# A nanobody against the UPF0301 protein CMH56_10225

The target is CMH56_10225, a UPF0301 protein from Myxococcia, or possibly one domain of it. Its site is a largely nonpolar patch of strands and loops, bordered by a helix and several glutamates.

Target sequence: MDADLKQNTPQPGFLIAPPSLQDPNFKEAVVIICVQESEGAMGFVLNRPSGLQLHAILKDLEINPKVKDREVLAGGPVSNYAGFVLYEHPPDEPLAPGLFVSETVSITPSLEVLERAALDQMPGRFELLLGYAGWGPGQLENEMKKGGWLHCEYEPELLFDVPVDKRWEEIFSRMGFSPLAFMNVPGGAQA

Starting nanobody: QVQLQESGGGLVQPGGSLRLSCAASGSINSHDWVGWYRQAPGKQREPVAISLSETFKYYAEPVKGRFTISRDNAQNKVYLQMNSLKPEDTAVYYCWLIDLEKQPYSWGQGTQVTVSS

Predicted complex (target, then binder):
Amino acid sequence: MDADLKQNTPQPGFLIAPPSLQDPNFKEAVVIICVQESEGAMGFVLNRPSGLQLHAILKDLEINPKVKDREVLAGGPVSNYAGFVLYEHPPDEPLAPGLFVSETVSITPSLEVLERAALDQMPGRFELLLGYAGWGPGQLENEMKKGGWLHCEYEPELLFDVPVDKRWEEIFSRMGFSPLAFMNVPGGAQA
Amino acid sequence: QVQLQESGGGLVQPGGSLRLSCAASGSINSHDWVGWYRQAPGKQREPVAISLSETFKYYAEPVKGRFTISRDNAQNKVYLQMNSLKPEDTAVYYCWLIDLEKQPYSWGQGTQVTVSS
């Protein structure tokens, strides 16, 4: 069988901080992982407001917006001065080079795509993220051992159909994990 | 506007190797995203390899372990080393660059790779 784009949707997924995670830096974090290889992992935090409004950013770019204002998300500390558009598109028809999240959702740093989004010319919904998160070799795996990250297959409705401040709750509840199962793995190896 | 020009394509036997090169007319910065796409006859374009920075690299499953993307920012070049080539790798290969300093997306004109006996 050939290995076209439709057959080989990337294997990224959500990393979800479980309720037992005690590190305040990761409390209730939702991360979409876009790259996970032996050299490290890369992803975007989806539920952290940046404190910046979309319209303020567009004003600095001299773009008159045709879309409702919204808060821009902090995707992570790496290249946090750069914008990344997370957006819906027709199957296998992304608007610019970038990373597939699924056949219909991609991430791109393209300014042309941001301008298109600002002018209400996107084929679907979008979010603007500032920066991304990176993990070195073995780092993510070690963090999972210490506090346990939960991994969940990507589902597009969990991105755009859920408000930013509800994403952790919704994804966690849809994963079907028992609260007792989490209490049985409270980081007992950390002692 | 950065211009991109690919080279290094050609005809090669199965199991052989080729190295594609992409020359940029401007600077390639350490945080820029660069990559390669390919398009086989009658198929949709597909990503092959992406260098998201000097640190992170992505490879499509069909080429993982056989292809290596690299870059030489001092010479403004991107490379794709293709080993263990198969007839299925026959395609036009396109280089691309996204400049995170808000420049337009750049796309090369492509170079043909043909793998046949």
């Amino acid at each position: 069988m050939d290995a076209d784009l439709k057959q080989n949707t990337p294997q990224p997924g959500f990393l979800i901080a479980p309720p037992s995670l005690q590190d305040p830096n990761f409390k209730e974090a939702v991360v979409i992982i876009c790259v996970q290889e032996s050299e490290g992992a890369m992803g975007f935090v989806l539920n952290r407001p940046s404190g910046l409004q979309l319209h303020a950013i567009l004003k600095d770019l001299e773009i008159n917006p045709k879309v409702k204002d919204r808060e821009v998300l902090a995707g992570g500390p790496v290249s946090n001065y750069a914008g990344f558009v997370l957006y819906e598109h027709p199957p296998d028809e992304p608007l610019a080079p970038g990373l597939f999240v699924s056949e219909t959702v991609s991430i791109t740093p393209s300014l042309e795509v941001l301008e298109r989004a600002a002018l209400d010319q996107m084929p679907g919904r979008f979010e603007l993220l500032l920066g991304y998160a990176g993990w070195g070799p073995g780092q993510l795996e070690n963090e999972m051992k210490k506090g346990g990250w939960l991994h969940c297959e990507y589902e597009p409705e969990l991105l755009f159909d859920v408000p930013v401040d509800k994403r952790w709750e919704e994804i966690f509840s849809r994963m079907g994990f028992s609260p007792l199962a989490f209490m049985n793995v409270p980081g007992g190896a950390q002692a | 506007q950065v211009q991109l020009q690919e080279s290094g394509g050609g005809l090669v036997q199965p199991g052989g190797s080729l190295r594609l090169s992409c020359a940029a007319s401007g600077s390639i910065n350490s945080h820029d995203w660069v990559g390669w796409y390919r398009q086989a006859p009658g198929k949709q374009r597909e990503p092959v390899a992406i260098s998201l920075s000097e640190t992170f690299k992505y490879y499509a499953e069909p080429v993982k372990g056989r292809f290596t993307i690299s870059r030489d920012n001092a010479q403004n070049k991107v490379y794709l080393q293709m080993n263990s080539l198969k007839p299925e790798d026959t395609a036009v290969y396109y280089c691309w660059l996204i400049d995170l300093e808000k420049q337009p997306y750049s796309w090369g004109q492509g170079t043909q790779v043909t793998v046949s006996s």

Residues are numbered sequentially along each chain, not by an antibody scheme, and all mutations are in the nanobody. Every structure and outcome here is computed, not measured.

## Around CDR1 and CDR3

What does W33→V + K102→L + Y105→K do to the starting design? The nanobody's W33 lies against target M42, F84, L99 and P109, its Y105 rests on target P97, and its K102 has no steady partner.

This mutant is predicted to bind more weakly, and no reliable pose emerges. Losing two aromatic rings is a plausible cause, but the mutations cannot be judged separately.

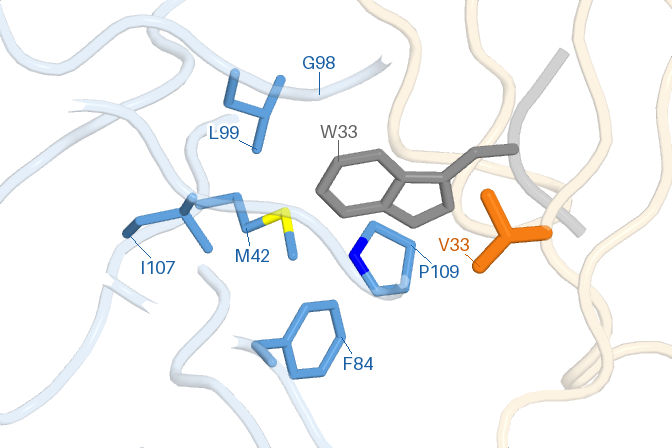
W33→V near target M42, F84, L99 and P109, with the old side chain gray, the new one orange and target residues blue. The close-ups each come from a single predicted structure, whose polar contacts are dashed; the text goes by what most predictions agree on, which may be fewer bonds.

What about W33→F alone, which keeps a ring facing target M42, F84, L99 and P109?

The predicted effect is negative, and the complex cannot be modelled with confidence. Both replacements at 33 are smaller than tryptophan, suggesting that its broad double ring is needed to span this patch.

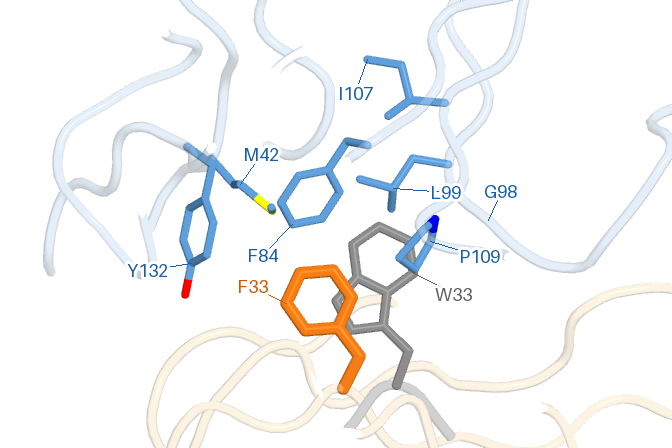
W33→F near target M42, F84, L99 and P109.

How does L100→F fare in CDR3, where the leucine touches target A82 and P109?

The score is about the same, so the starting design stays. The ring keeps target P109 and exchanges A82 for G83. Elsewhere, nanobody L52 gains target V35 while W33 loses target M42. The extra bulk seems to rearrange the packing without improving it.

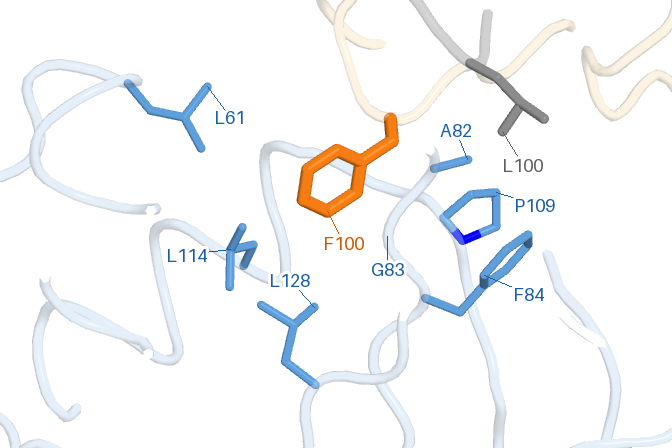
L100→F near target A82, G83, F84 and P109.

## Positions in all three CDRs

What follows from I50→R + L52→F + L100→I? In CDR2, I50 sits on target G98 and L52 on target M42 and L99, while L100 meets target A82 and P109.

The mutant is inferior by the score and has no dependable pose. A charge at 50 or a ring at 52 could disturb close nonpolar packing, though no single mutation can be blamed.

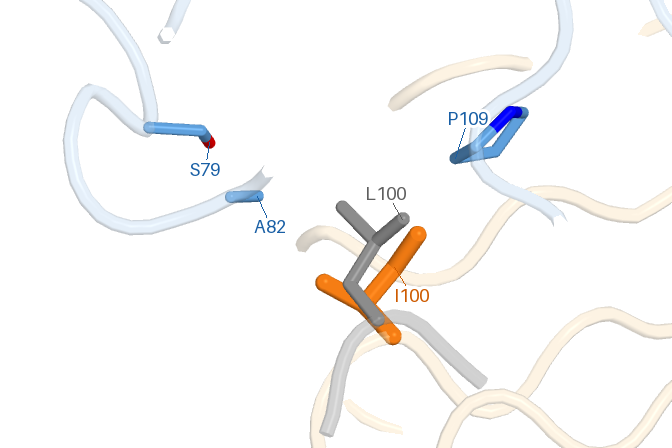
L100→I near target S79, A82 and P109, with the mutant superimposed on the starting pose.

And L52→H by itself, replacing the leucine that lies on target M42 and L99?

A weaker binder is expected, and its placement is uncertain. Histidine's flat, polar ring probably suits these greasy neighbours less well than an aliphatic side chain does.

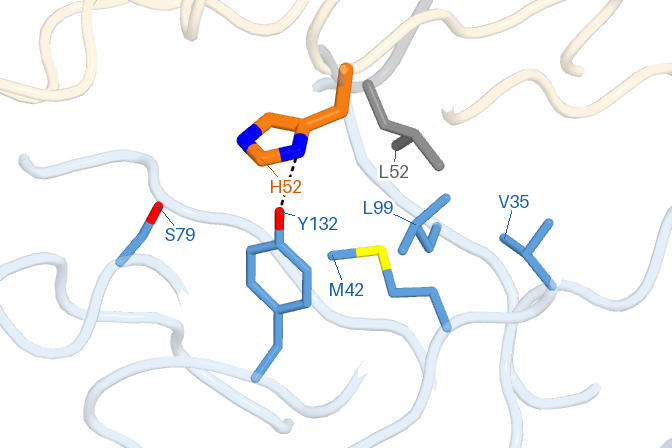
L52→H near target V35, M42, L99 and Y132.

What happens with H31→L in CDR1, where the histidine only grazes target S79 and Y81?

Predicted binding weakens, with no trustworthy pose. Such light contact explains little, but both target residues carry hydroxyl groups, to which leucine's side chain cannot hydrogen-bond.

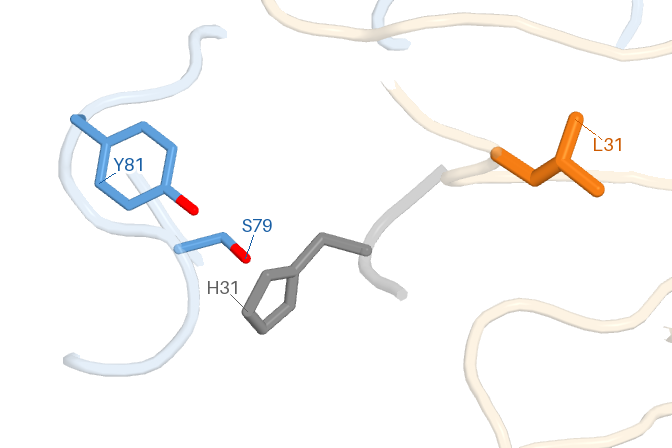
H31→L near target S79 and Y81, superimposed on the starting pose.

How does H31→M, a more flexible side chain beside the same target S79 and Y81, compare with the start?

It too is inferior by the score and lacks a convincing pose. Two differently shaped nonpolar residues give the same result, hinting that position 31 prefers a polar group.

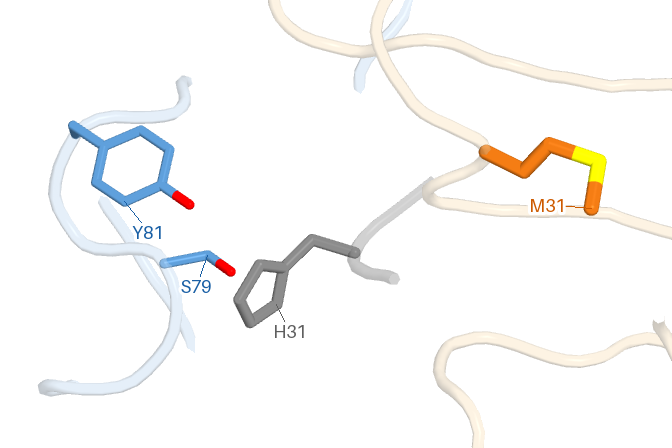
H31→M near target S79 and Y81, superimposed on the starting pose.

What is the effect of F56→R in CDR2? The phenylalanine covers target G40, A41 and M42.

The mutant is predicted to bind more weakly and cannot be placed reliably. Glycine and alanine leave a shallow surface on which a ring can lie flat, and a flexible, charged arginine is probably a poor substitute.

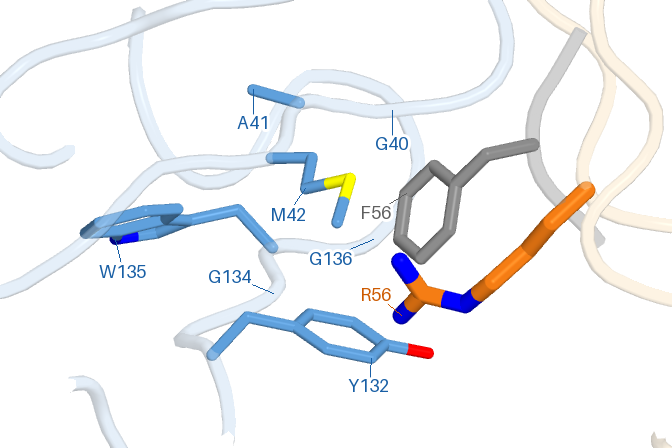
F56→R near target G40, A41, M42 and Y132.

What does I98→R do in CDR3, where the isoleucine rests against target P109?

The predicted effect is negative, again without a settled pose. The position may need a compact, closely fitting side chain, whereas arginine is long and its charge is costly to bury.

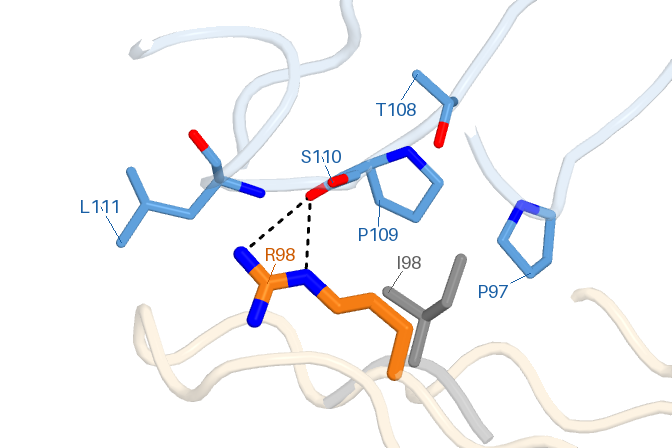
I98→R near target P97, T108, P109 and S110.

What about S53→R, at a CDR2 serine that just brushes target Y132?

This is expected to be a weaker binder, and no credible pose results. Arginine can stack on tyrosine but may lack room here; the serine's faint contact does not settle the reason.

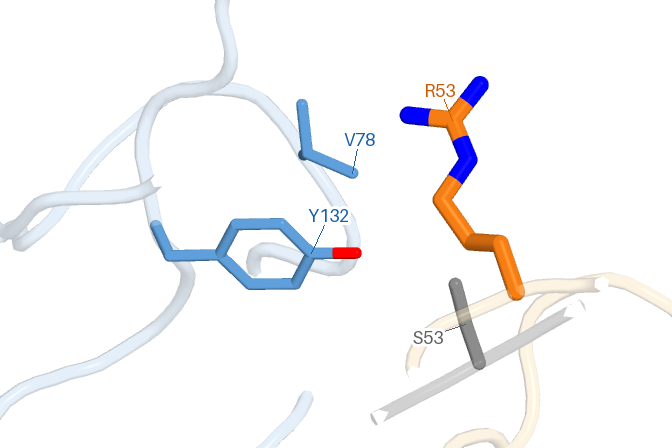
S53→R near target V78 and Y132.

## Along the target's strands and prolines

What comes of Y58→K, at a CDR2 tyrosine with no steady contact on the target?

The mutant is predicted to bind far more tightly and becomes the best design so far. K58 hydrogen-bonds to the backbone of target C34 and packs against V35, while nanobody Q103 gains contact with target L111. Lysine seems to suit this strand because its hydrocarbon stem can lie on the valine while its amino group reaches the backbone.

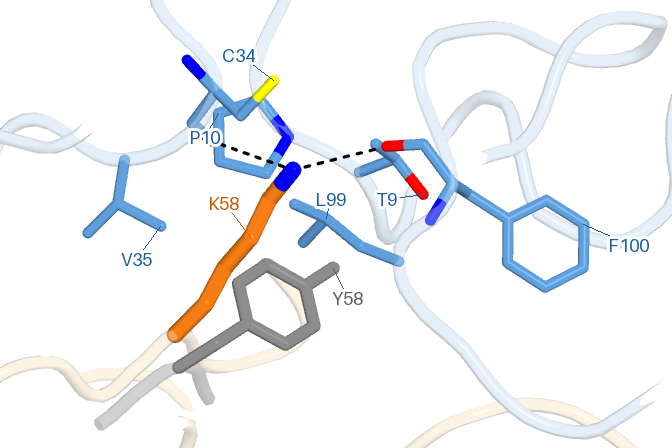
Y58→K near target C34, V35, L99 and F100.

With K58 carried forward, how does I98→L fare? In this design the isoleucine touches both target P97 and P109.

The mutant is far inferior by the score. L98 keeps target P109 but loses P97. Leucine and isoleucine are isomers, so shape is the likely issue: branching next to the backbone, which arginine also lacks, may let isoleucine fit against both prolines.

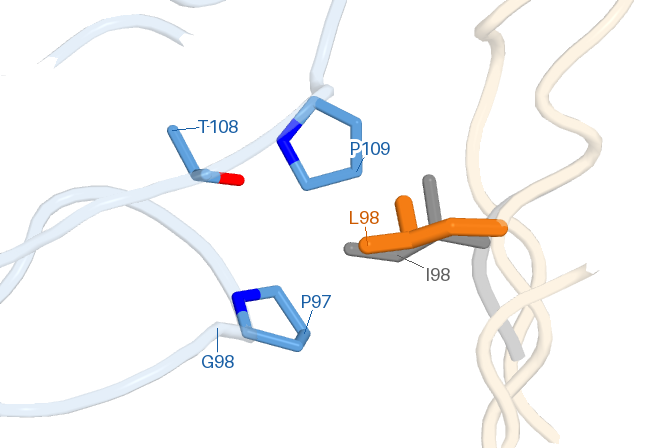
I98→L near target P97, G98, T108 and P109.

What does K58→S do, at the lysine that bonds to the backbone of target C34 and lies on V35?

A much weaker binder is expected, so K58 stays. Serine still touches target V35, but the bond to C34 disappears, as does a backbone hydrogen bond between nanobody Q103 and target L111. Neither short serine nor bulky tyrosine makes the C34 bond, which points to lysine's flexible reach and amino group as the advantage.

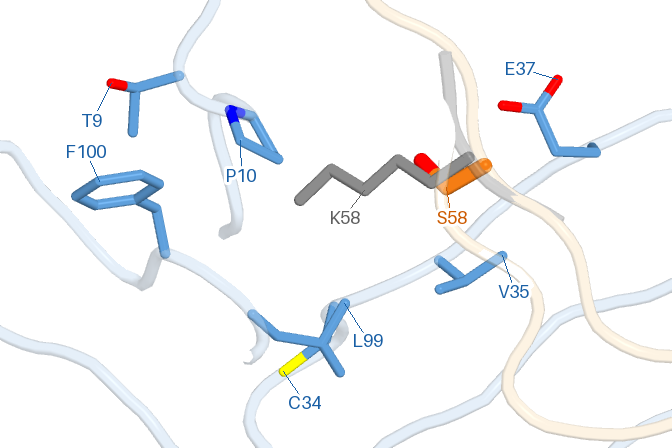
K58→S near target C34, V35 and E37.

## CDR3 at the helix, CDR2 at the strands

What is the result of Q103→N? This CDR3 glutamine packs against target P109 and L111 and shares a backbone-to-backbone hydrogen bond with L111.

Predicted binding is essentially unchanged, and the mutation is not kept. N103 touches target L111 and hydrogen-bonds to the backbone of P109, while framework Q44 gains a bond to target E93. The new bonds may simply offset the lost one to L111.

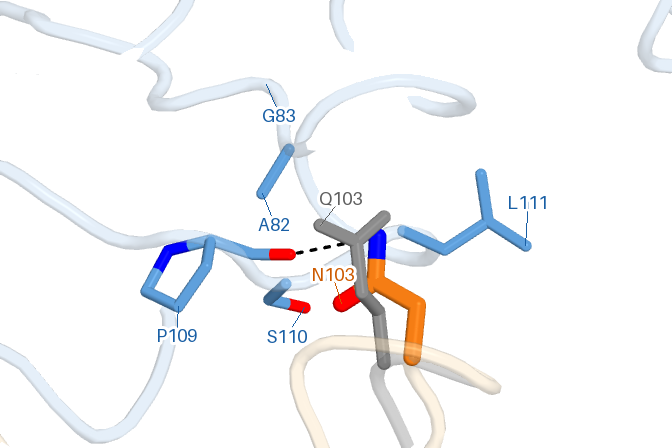
Q103→N near target P109, S110 and L111.

How does L52→P fare? In the best design so far, the leucine touches only target M42.

The predicted effect is positive, and P52 joins K58. Proline contacts both target M42 and L99. Framework Y37 gains target P97 and Q44 bonds to target E93, although Q103 loses its hold on target L111. Unlike the larger histidine and phenylalanine, proline may tuck compactly into this nonpolar spot, and it may also stiffen CDR2.

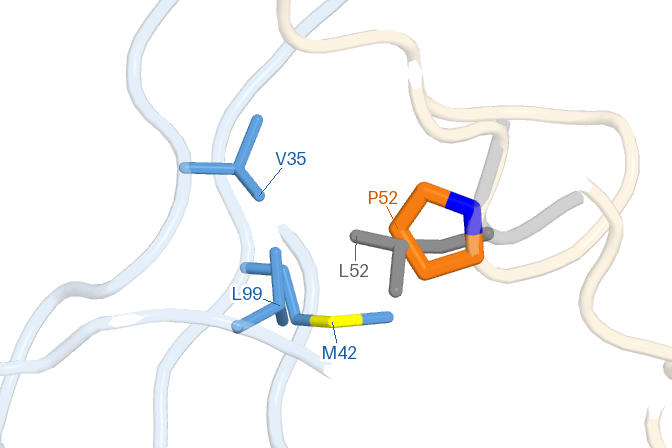
L52→P near target V35, M42 and L99.

What does Q103→G do, now that the glutamine has no steady target contact?

The mutant is superior by the score, so G103 is carried forward. The backbone-to-backbone bond with target L111 returns, though nanobody Y37 loses target P97. That bond needs no side chain, and glycine's freedom may let the loop make it more easily than glutamine or asparagine does here.

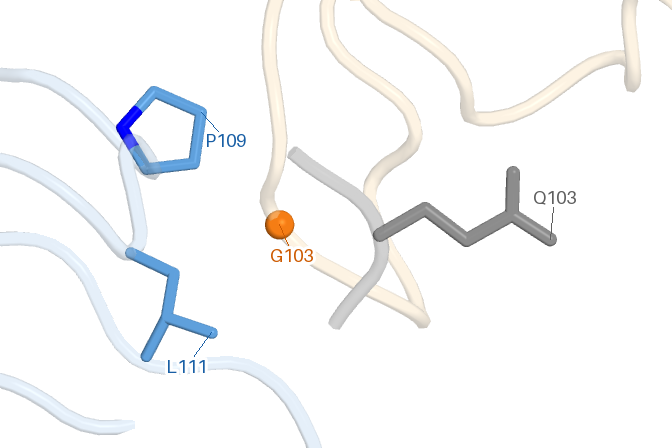
Q103→G near target P109 and L111.

## The edges of the site

What happens with T55→K, at a CDR2 threonine that only skims target E39?

The score hardly moves, and threonine stays. Lysine also makes only glancing contact with target E39, forming no salt bridge. An opposite charge nearby probably adds little when both groups can remain in water.

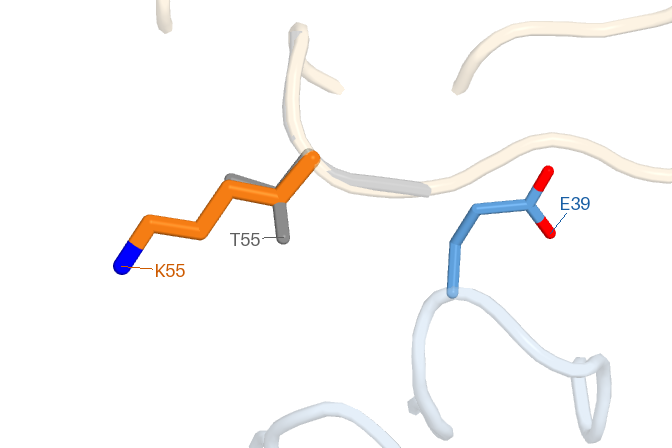
T55→K near target E39.

What is the effect of H31→D + L100→V + Y105→E? H31 grazes target S79 and Y81, and L100 lies on target A82, F84 and P109. Y105 packs against target A96, P97 and E112, with a backbone hydrogen bond to E112.

The mutant is predicted to bind more tightly, and all three mutations are kept. D31 hydrogen-bonds to target Y81, consistent with a polar preference at 31. V100 retains target A82 and P109. E105 bonds to target S110 and keeps its packing and backbone bond with E112, despite the like charges.

Elsewhere, nanobody Y37 regains target P97, I98 gains target S110, and P47 loses target F100. The new hydrogen bonds may outweigh the repulsion, but no one mutation can take the credit.

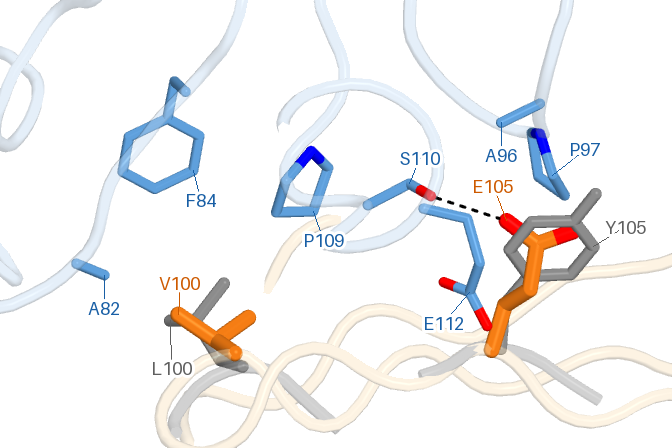
Y105→E + L100→V near target A82, P97, P109, S110 and E112.

## The whole interface

The best design overall carries H31→D + L52→P + Y58→K + L100→V + Q103→G + Y105→E. Its interface is modelled with confidence, and it is expected to be a far stronger binder than the start.

Final nanobody: QVQLQESGGGLVQPGGSLRLSCAASGSINSDDWVGWYRQAPGKQREPVAISPSETFKKYAEPVKGRFTISRDNAQNKVYLQMNSLKPEDTAVYYCWLIDVEKGPESWGQGTQVTVSS

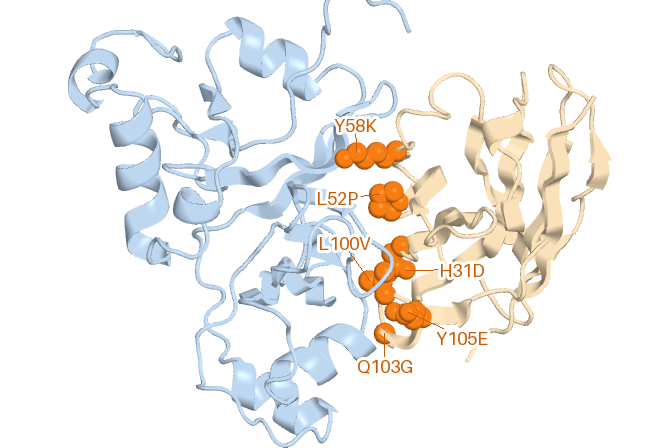
The final complex, with the target pale blue, the nanobody pale orange and side chains that differ from the start as orange spheres.

## What this target wants from a binder

The predictions favor a closely fitted nonpolar centre: tryptophan at 33 over target M42, F84, L99 and P109, phenylalanine at 56 across target G40 to M42, compact proline at 52, and isoleucine at 98 against target P97 and P109. Nanobody Y37, W96 and W107 also surround target P97, and K64 pairs with target E37, though these positions are not varied.

Around that centre, they favor hydrogen bonds to the target's backbone. Lysine at 58, reaching target C34, brings the largest predicted gain, and glycine at 103 allows a bond to target L111. Aspartate at 31, valine at 100 and glutamate at 105 are supported only as a set.

The predictions argue against shrinking W33 or K58, histidine at 52, nonpolar residues at 31, and arginine at 53, 56 or 98. Even leucine is best avoided at 98, where the exact shape of the side chain appears to matter.